Edits to a minibinder against a Flavobacteriaceae DUF4304 domain-containing protein

Target sequence: MQSKEFKKLVESNSQKLNLEKYKTAFYAESEDSIVFLILRRSGYSSKYYLRLKTEIKPFKNDLDKEEFVKHDIADILLSLDSESPEIFDLENSLTDSERSEKMENFFTTTVKEWINNMLSKKSISDKHNYENLFLLPYTKSKLGFK

Starting binder, 90 residues: GKSIDLDSIPVEGEEHQKKLKKVIKKVKKEIKEKEKEGYKVKLIPLDFLPPLLIIVVEKEDPEASIALAVELPPESLEKAKREYEEWLAQ

Structure prediction before any mutation:
């Protein structure tokens, strides 16, 4: 699958989750947080990263969506591509049909579940020790984790 | 305390070397400026996310902290992680 087709595949699956759109990124917001889904190409390989970036309310400063999407950092980081790496490596042997089917299944299960988990401080607390979830030190302090 | 030496991060391939050198130079400049302002810098290599080195710039007040993230080549991240773990063990 070529890069342009892959980006469209990710975009169409993101739209099926009823997310709001900001430029090439998608997001959802709750009383507890804002959660961004961002597709990013590696600067060092042919792989793509599907990042889930969460900022916990109340924000330190007014959230500038342009700057937030532009930078790699957030209060909580999760690389969703790590949950299904074969989908995001365009140099593997998957056919376009296989990749599209796997992407749809991935979005309707894993991606949807993690977006919902990050929209709630309760769910964040329940999941904060998940091995692939990174909380910044001050995020842990802000939420009362050790 | 000690910090990871950004200049010692190994790189394979000429193209990766050029990209990484530019990124490291920019990051070192930002770190130096923040250290002059009284921030403390903490380097946290993450191997389970997109190969990232997380650069945490802290003050005594945790709410004044600033964080930066830098993508590394996979081979560079592995060595940075080993060096970080050795540094912690001291």
């Amino acid at each position: 699958m070529q890069s342009k087709e892959f980006k469209k595949l990710v975009e169409s699956n993101s739209q099926k989750l009823n997310l709001e759109k900001y430029k090439t990124a998608f997001y959802a917001e709750s009383e507890d947080s804002i959660v961004f889904l961002i597709l990013r190409r590696s600067g060092y390989s042919s792989k793509y990263y599907l990042r889930l970036k969460t900022e916990i309310k109340p924000f330190k400063n007014d959230l500038d969506k342009e700057e937030f999407v532009k930078h790699d950092i957030a209060d909580i980081l999760l690389s969703l591509d790590s949950e299904s790496p074969e989908i995001f490596d365009l140099e593997n042997s998957l056919t376009d049909s296989e990749r599209s089917e796997k992407m749809e299944n991935f979005f309707t299960t894993t991606v949807k579940e993690w977006i919902n988990n990050m929209l709630s401080k309760k769910s964040i607390s329940d999941k904060h020790n998940y091995e692939n979830l990174f909380l910044l030190p001050y995020t842990k302090s802000k939420l009362g984790f050790k | 305390g000690k910090s990871i030496d950004l200049d010692s991060i190994p790189v394979e391939g000429e193209e990766h070397q050029k990209k990484l050198k530019k990124v490291i130079k920019k990051v070192k400049k930002e770190i130096k400026e923040k250290e002059k302002e009284g921030y403390k810098v903490k380097l946290i290599p993450l191997d389970f996310l997109p190969p990232l080195l997380i650069i945490v710039v802290e003050k005594e007040d945790p709410e004044a902290s600033i964080a930066l993230a830098v993508e590394l080549p996979p081979e560079s991240l592995e060595k940075a992680k080993r060096e970080y773990e050795e540094w912690l063990a001291q």

The site on the target included a loop bearing S42, G43 and Y44, strand residues Y49, R51 and L77 to S79, and a largely hydrophobic patch around I73, F134, P137 and Y138. The binder met it with its first helix, three strands and nearby loops. All structures, and all judgments of whether binding rose, fell or held, were computed rather than measured. Each variant was built on and compared with the reference, the best design up to that point. Edits always name binder residues.

The first variant combined F48W, I54T and A69G, all in strands. F48 had lain against target N132, L133 and F134, I54 against target I73 and F134, and A69 against target D72 and I73. Predicted affinity was compromised, and the binder could not be placed reliably. Reduced hydrophobic cover for target I73 or an ill-fitting tryptophan could each have been responsible.

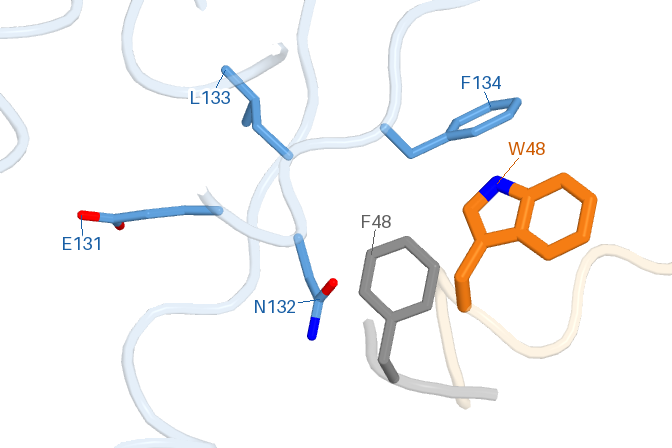
F48W beside target N132, L133 and F134, with the old side chain gray, the new one orange and target residues blue. These views use one predicted model apiece and draw its polar contacts as dashes; a bond that most other predictions lack is treated as absent in the text.

L43M changed a first-strand residue with no stable target contact. For modelled binding, it was beneficial, and it was carried forward. The methionine also stayed off the target, but binder D47 gained contact with target F134 and binder E71 a backbone hydrogen bond to target Y44, while binder F48 and L49 lost some contacts. The effect was probably indirect, through the seating of the sheet.

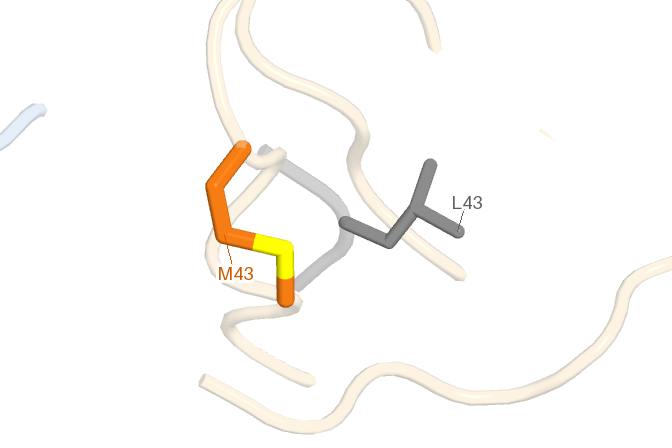
L43M, with the old binder laid onto the new pose and no target residue close enough to draw.

Next came L20V, L52K and A67D. L20, in the first helix, had grazed target Y44, while strand residues L52 and A67 had touched target R51 and I73 respectively. The model expected binding to fall sharply and found no dependable pose. A lysine beside arginine and an aspartate against isoleucine were both plausible liabilities, though neither was tested alone.

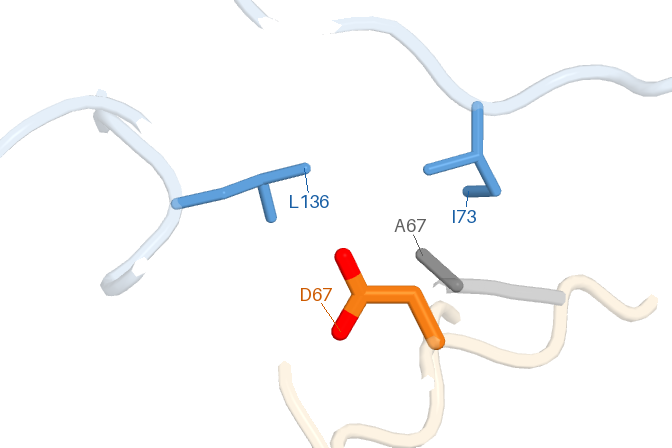
A67D with target I73 and L136.

A67K, A69M and P73L were made together. The two third-strand alanines had rested on target I73, A69 also on target D72, and loop residue P73 on target Y44. Predicted affinity was severely compromised, with no trustworthy placement. Long side chains may not have fitted where the strand lay close to the target, although losing the rigid proline could also have mattered.

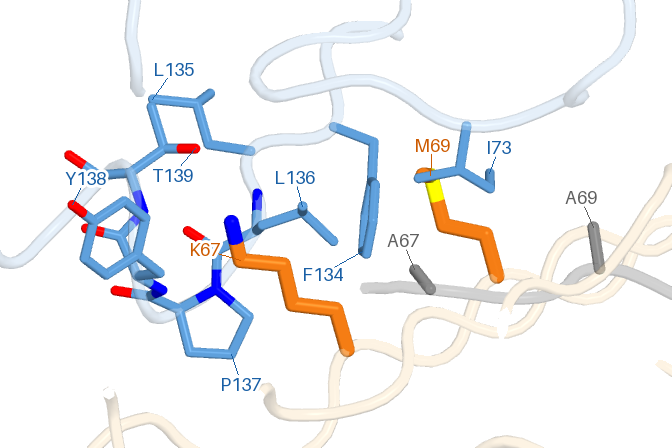
A69M and A67K laid onto the earlier design's pose, with target I73 and F134 to T139.

The following variant carried K19A, L68A and P74V. K19, in the first helix, had hydrogen-bonded to the target G43 backbone and leaned on target Y44. P74, in the second helix, had also met that tyrosine, and third-strand L68 had brushed target I73. For predicted binding, the set was harmful. The pose moved, A19 and V74 made no lasting contact, and A68 still brushed the isoleucine. New contacts from binder I44 and F48 apparently did not offset the looser hold on target Y44.

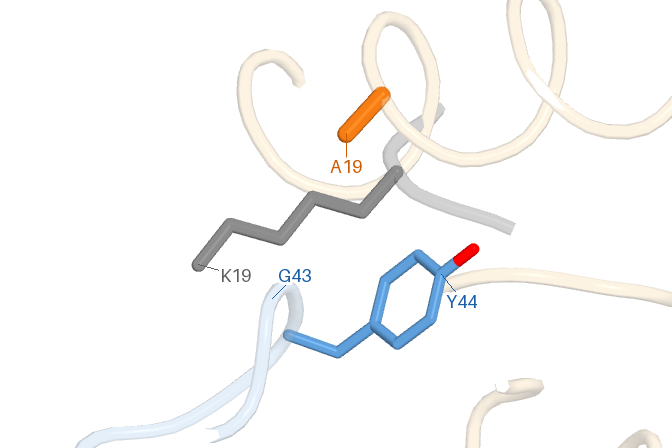
K19A with target G43 and Y44.

E71K reversed a charge in the third strand. E71 had hydrogen-bonded to target S42 and Y49 and to the G43 backbone, and made a backbone hydrogen bond to target Y44. The model expected binding to fall steeply, and no reliable pose emerged. Lysine cannot accept hydrogen bonds as a carboxylate does, and its charge was probably unwelcome near target R40.

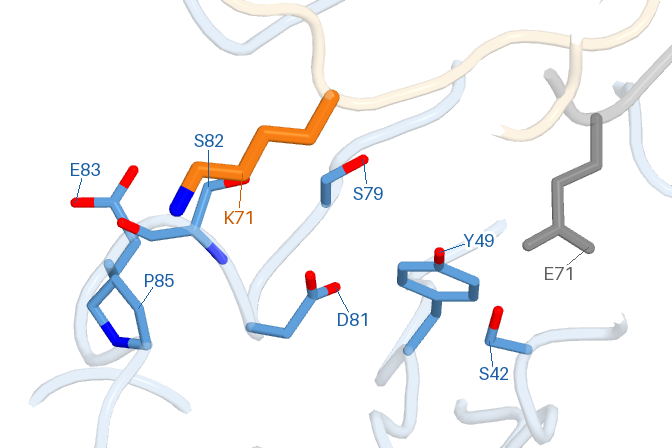
E71K laid onto the earlier design's pose, with target residues including S42, Y49 and S79.

L20S, D47W and P73A came next. Binder L20 had touched target Y44 lightly and P73 more fully, while first-strand D47 had lain against target F134. Computed affinity was badly compromised, and the binding position was uncertain. Less support around the tyrosine or too much bulk beside the phenylalanine might have explained it.

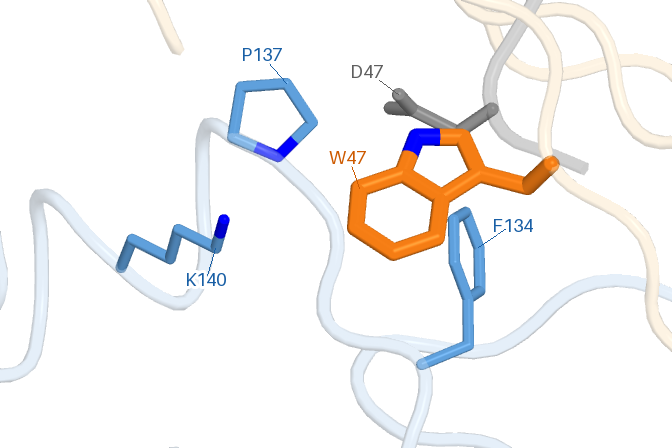
D47W with target F134, P137 and K140.

Another variant joined H16F, D47N and L68K. H16, in the first helix, had rested against target Y44, D47 against target F134, and L68 at the edge of target I73. For modelled binding, the combination was harmful. Without a dependable pose, the loss could not be traced to any one edit.

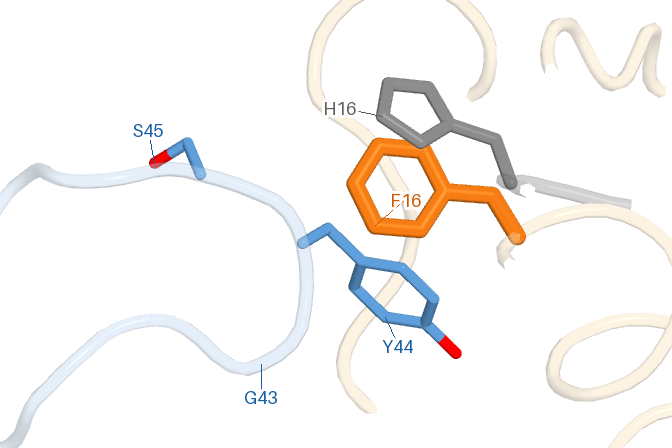
H16F with target G43, Y44 and S45.

L20I swapped the leucine skimming target Y44 for its isomer. The model expected binding to fall. Isoleucine kept the same faint contact, so the interface offered no explanation. Like the earlier valine and serine, it is less suited to a helix than leucine and may have disturbed the binder's own packing.

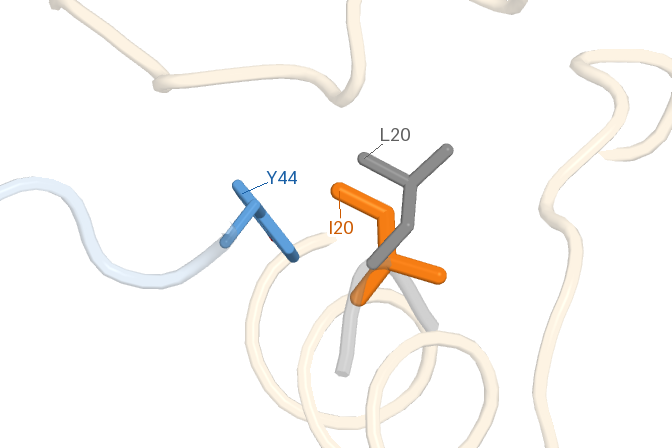
L20I with target Y44.

P62V replaced a loop proline that had just reached target Y138. Predicted affinity was compromised. Valine made no persistent contact, and binder D47 left target F134 as binder F48 settled against target L133 and F134. The proline may have helped by stiffening its loop.

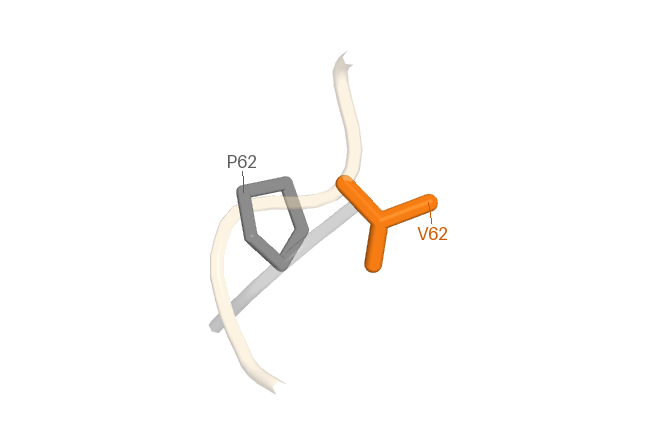
P62V, with no target residue close enough to draw.

P50E altered the loop after the first strand, where the proline had no stable target contact in the reference. For predicted binding, it was beneficial, and it joined L43M in the reference. The glutamate only grazed target S79, too little to explain the gain. An acid may have suited the surroundings of target K47 and R51, or the loop may have gained useful flexibility.

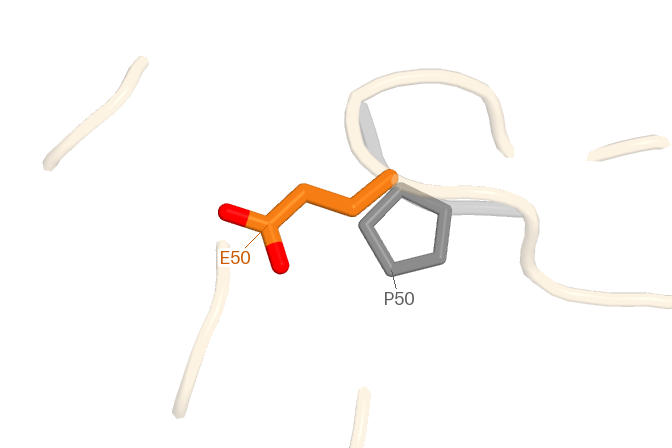
P50E, with no target residue near enough to be shown.

P45T in the first strand was combined with E75D and W87F in the second helix, none at a position in steady contact with the target. The model expected binding to rise, and all three were kept. The new residues stayed off the target too. Binder V56 gained contact with target F134 and P137, and binder E58 with P137. Binder H16 and K19 lost hydrogen bonds to the target loop's backbone, and binder L46 left target F134. This suggested a small reseating, attributable to no single edit.

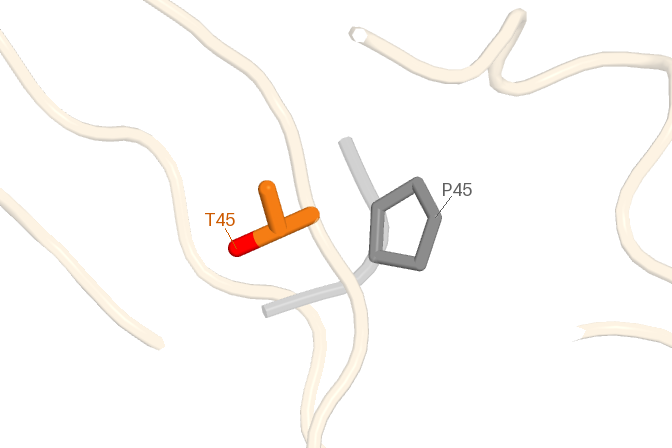
P45T, with no target residue within drawing range.

E12D, K59F and L68H followed. Loop residue E12 and second-strand K59 had made no lasting target contact, and L68 had brushed target I73. Predicted affinity was improved, and this became the reference. The edited positions touched the target no more than before. However, binder E50 now formed a salt bridge with target K47, contact with target Y49 and a backbone hydrogen bond to target R51, which binder L52 no longer touched. Better use of that glutamate was a plausible source of the gain.

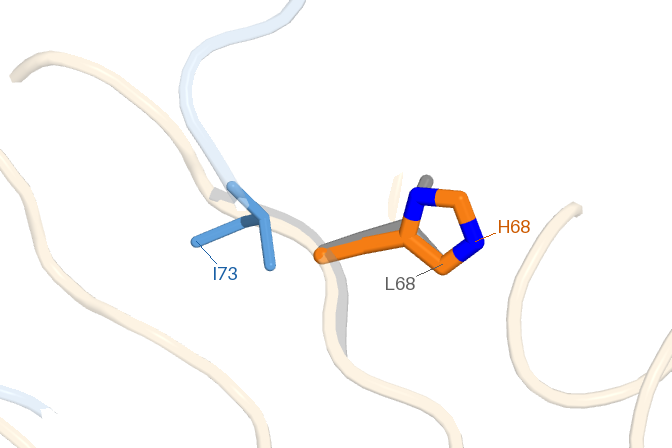
L68H with target I73.

E58D shortened a second-strand residue lying against target P137. For modelled binding, it was essentially inconsequential, and it was not adopted. Aspartate kept the contact, though binder S65 lost touch with target Y138. The length of this acid seemed to matter little.

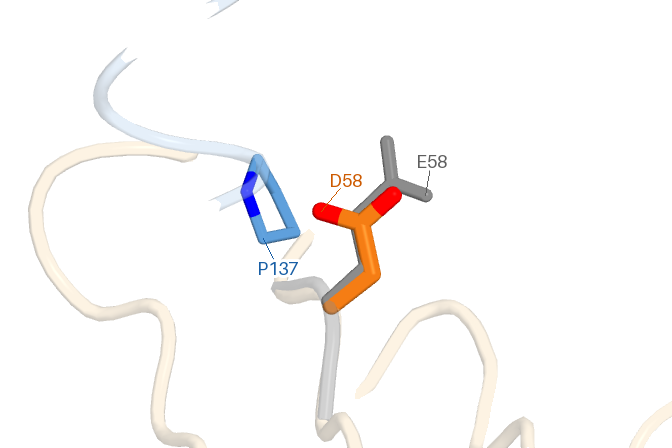
E58D with target P137.

I54M changed the second-strand residue covering target I73 and F134. The model expected binding to hold at about the same level, so the reference stood. Methionine reached both partners, suggesting that a flexible hydrophobic side chain of similar size could do the same job.

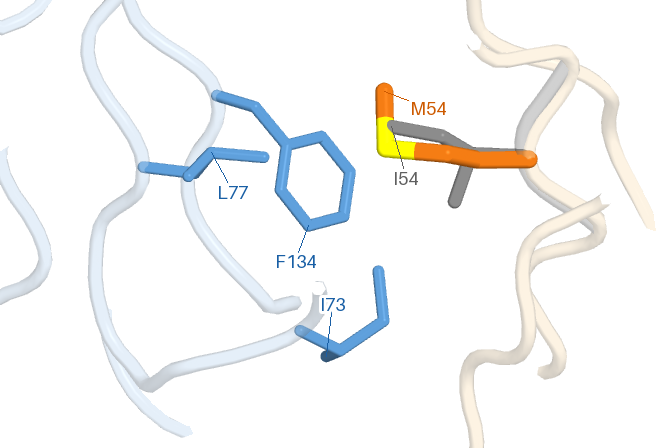
I54M with target I73, L77 and F134.

L49F enlarged a first-strand residue that had touched target L77, S79 and N132. Predicted affinity was compromised. The ring met target R51, L77, L78, S79 and F134, while binder S65 lost target Y138. Wider contact did not mean a better fit, perhaps because the bulkier group nudged the sheet out of place.

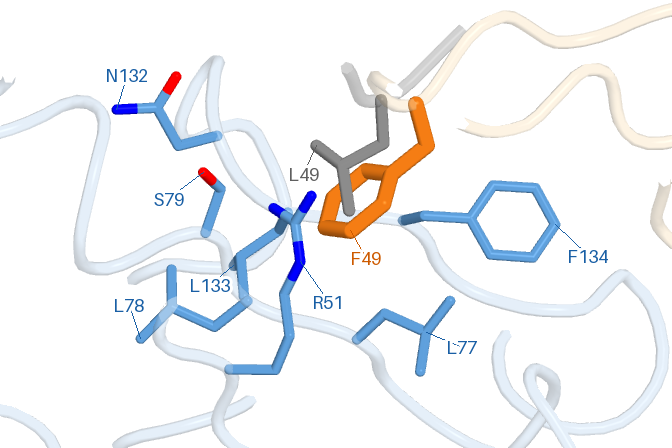
L49F with target residues including R51, L77, S79 and F134.

H16S removed a ring that had both touched and hydrogen-bonded to target Y44. For predicted binding, it made little difference, and it was not kept. Serine made no stable contact, so the binder's other contacts with the tyrosine presumably sufficed.

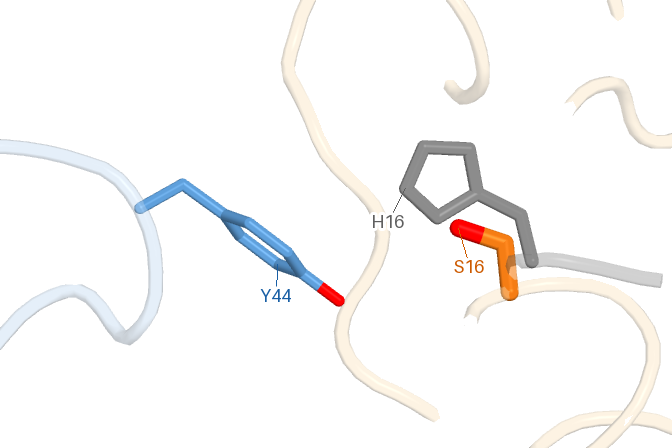
H16S with target Y44.

The best design overall carried E12D, L43M, P45T, P50E, K59F, L68H, E75D and W87F. It was predicted to bind far better than the start, and its interface was modelled with confidence.

Final sequence: GKSIDLDSIPVDGEEHQKKLKKVIKKVKKEIKEKEKEGYKVKMITLDFLEPLLIIVVEFEDPEASIAHAVELPPDSLEKAKREYEEFLAQ

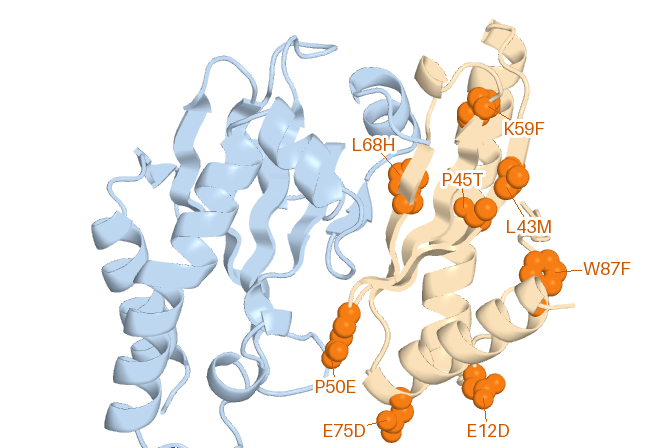
The final complex, with the target pale blue, the binder pale orange and side chains differing from the start as orange spheres.

The predictions favored glutamates facing the target's basic and polar residues. In the final model, binder E71 paired with target R40 and hydrogen-bonded to the loop at target G43 and Y44, while binder E50 paired with target K47. Binder K19 and P73 also held target Y44, and H16 appeared dispensable. The target's hydrophobic patch at I73, F134 and P137 was covered by isoleucine or methionine at binder position 54, valine at 56 and alanines at 67 and 69. Leucine suited binder position 49, against target L77.

The predictions argued against lysine at binder position 71, phenylalanine at 49, isoleucine at 20 and valine at 62. Large or charged residues at 67 and 69 also looked unfavorable, though they were tried only alongside other edits. Every predicted gain came from editing positions with little or no direct target contact, which favored keeping the central contacts and adjusting the residues around them.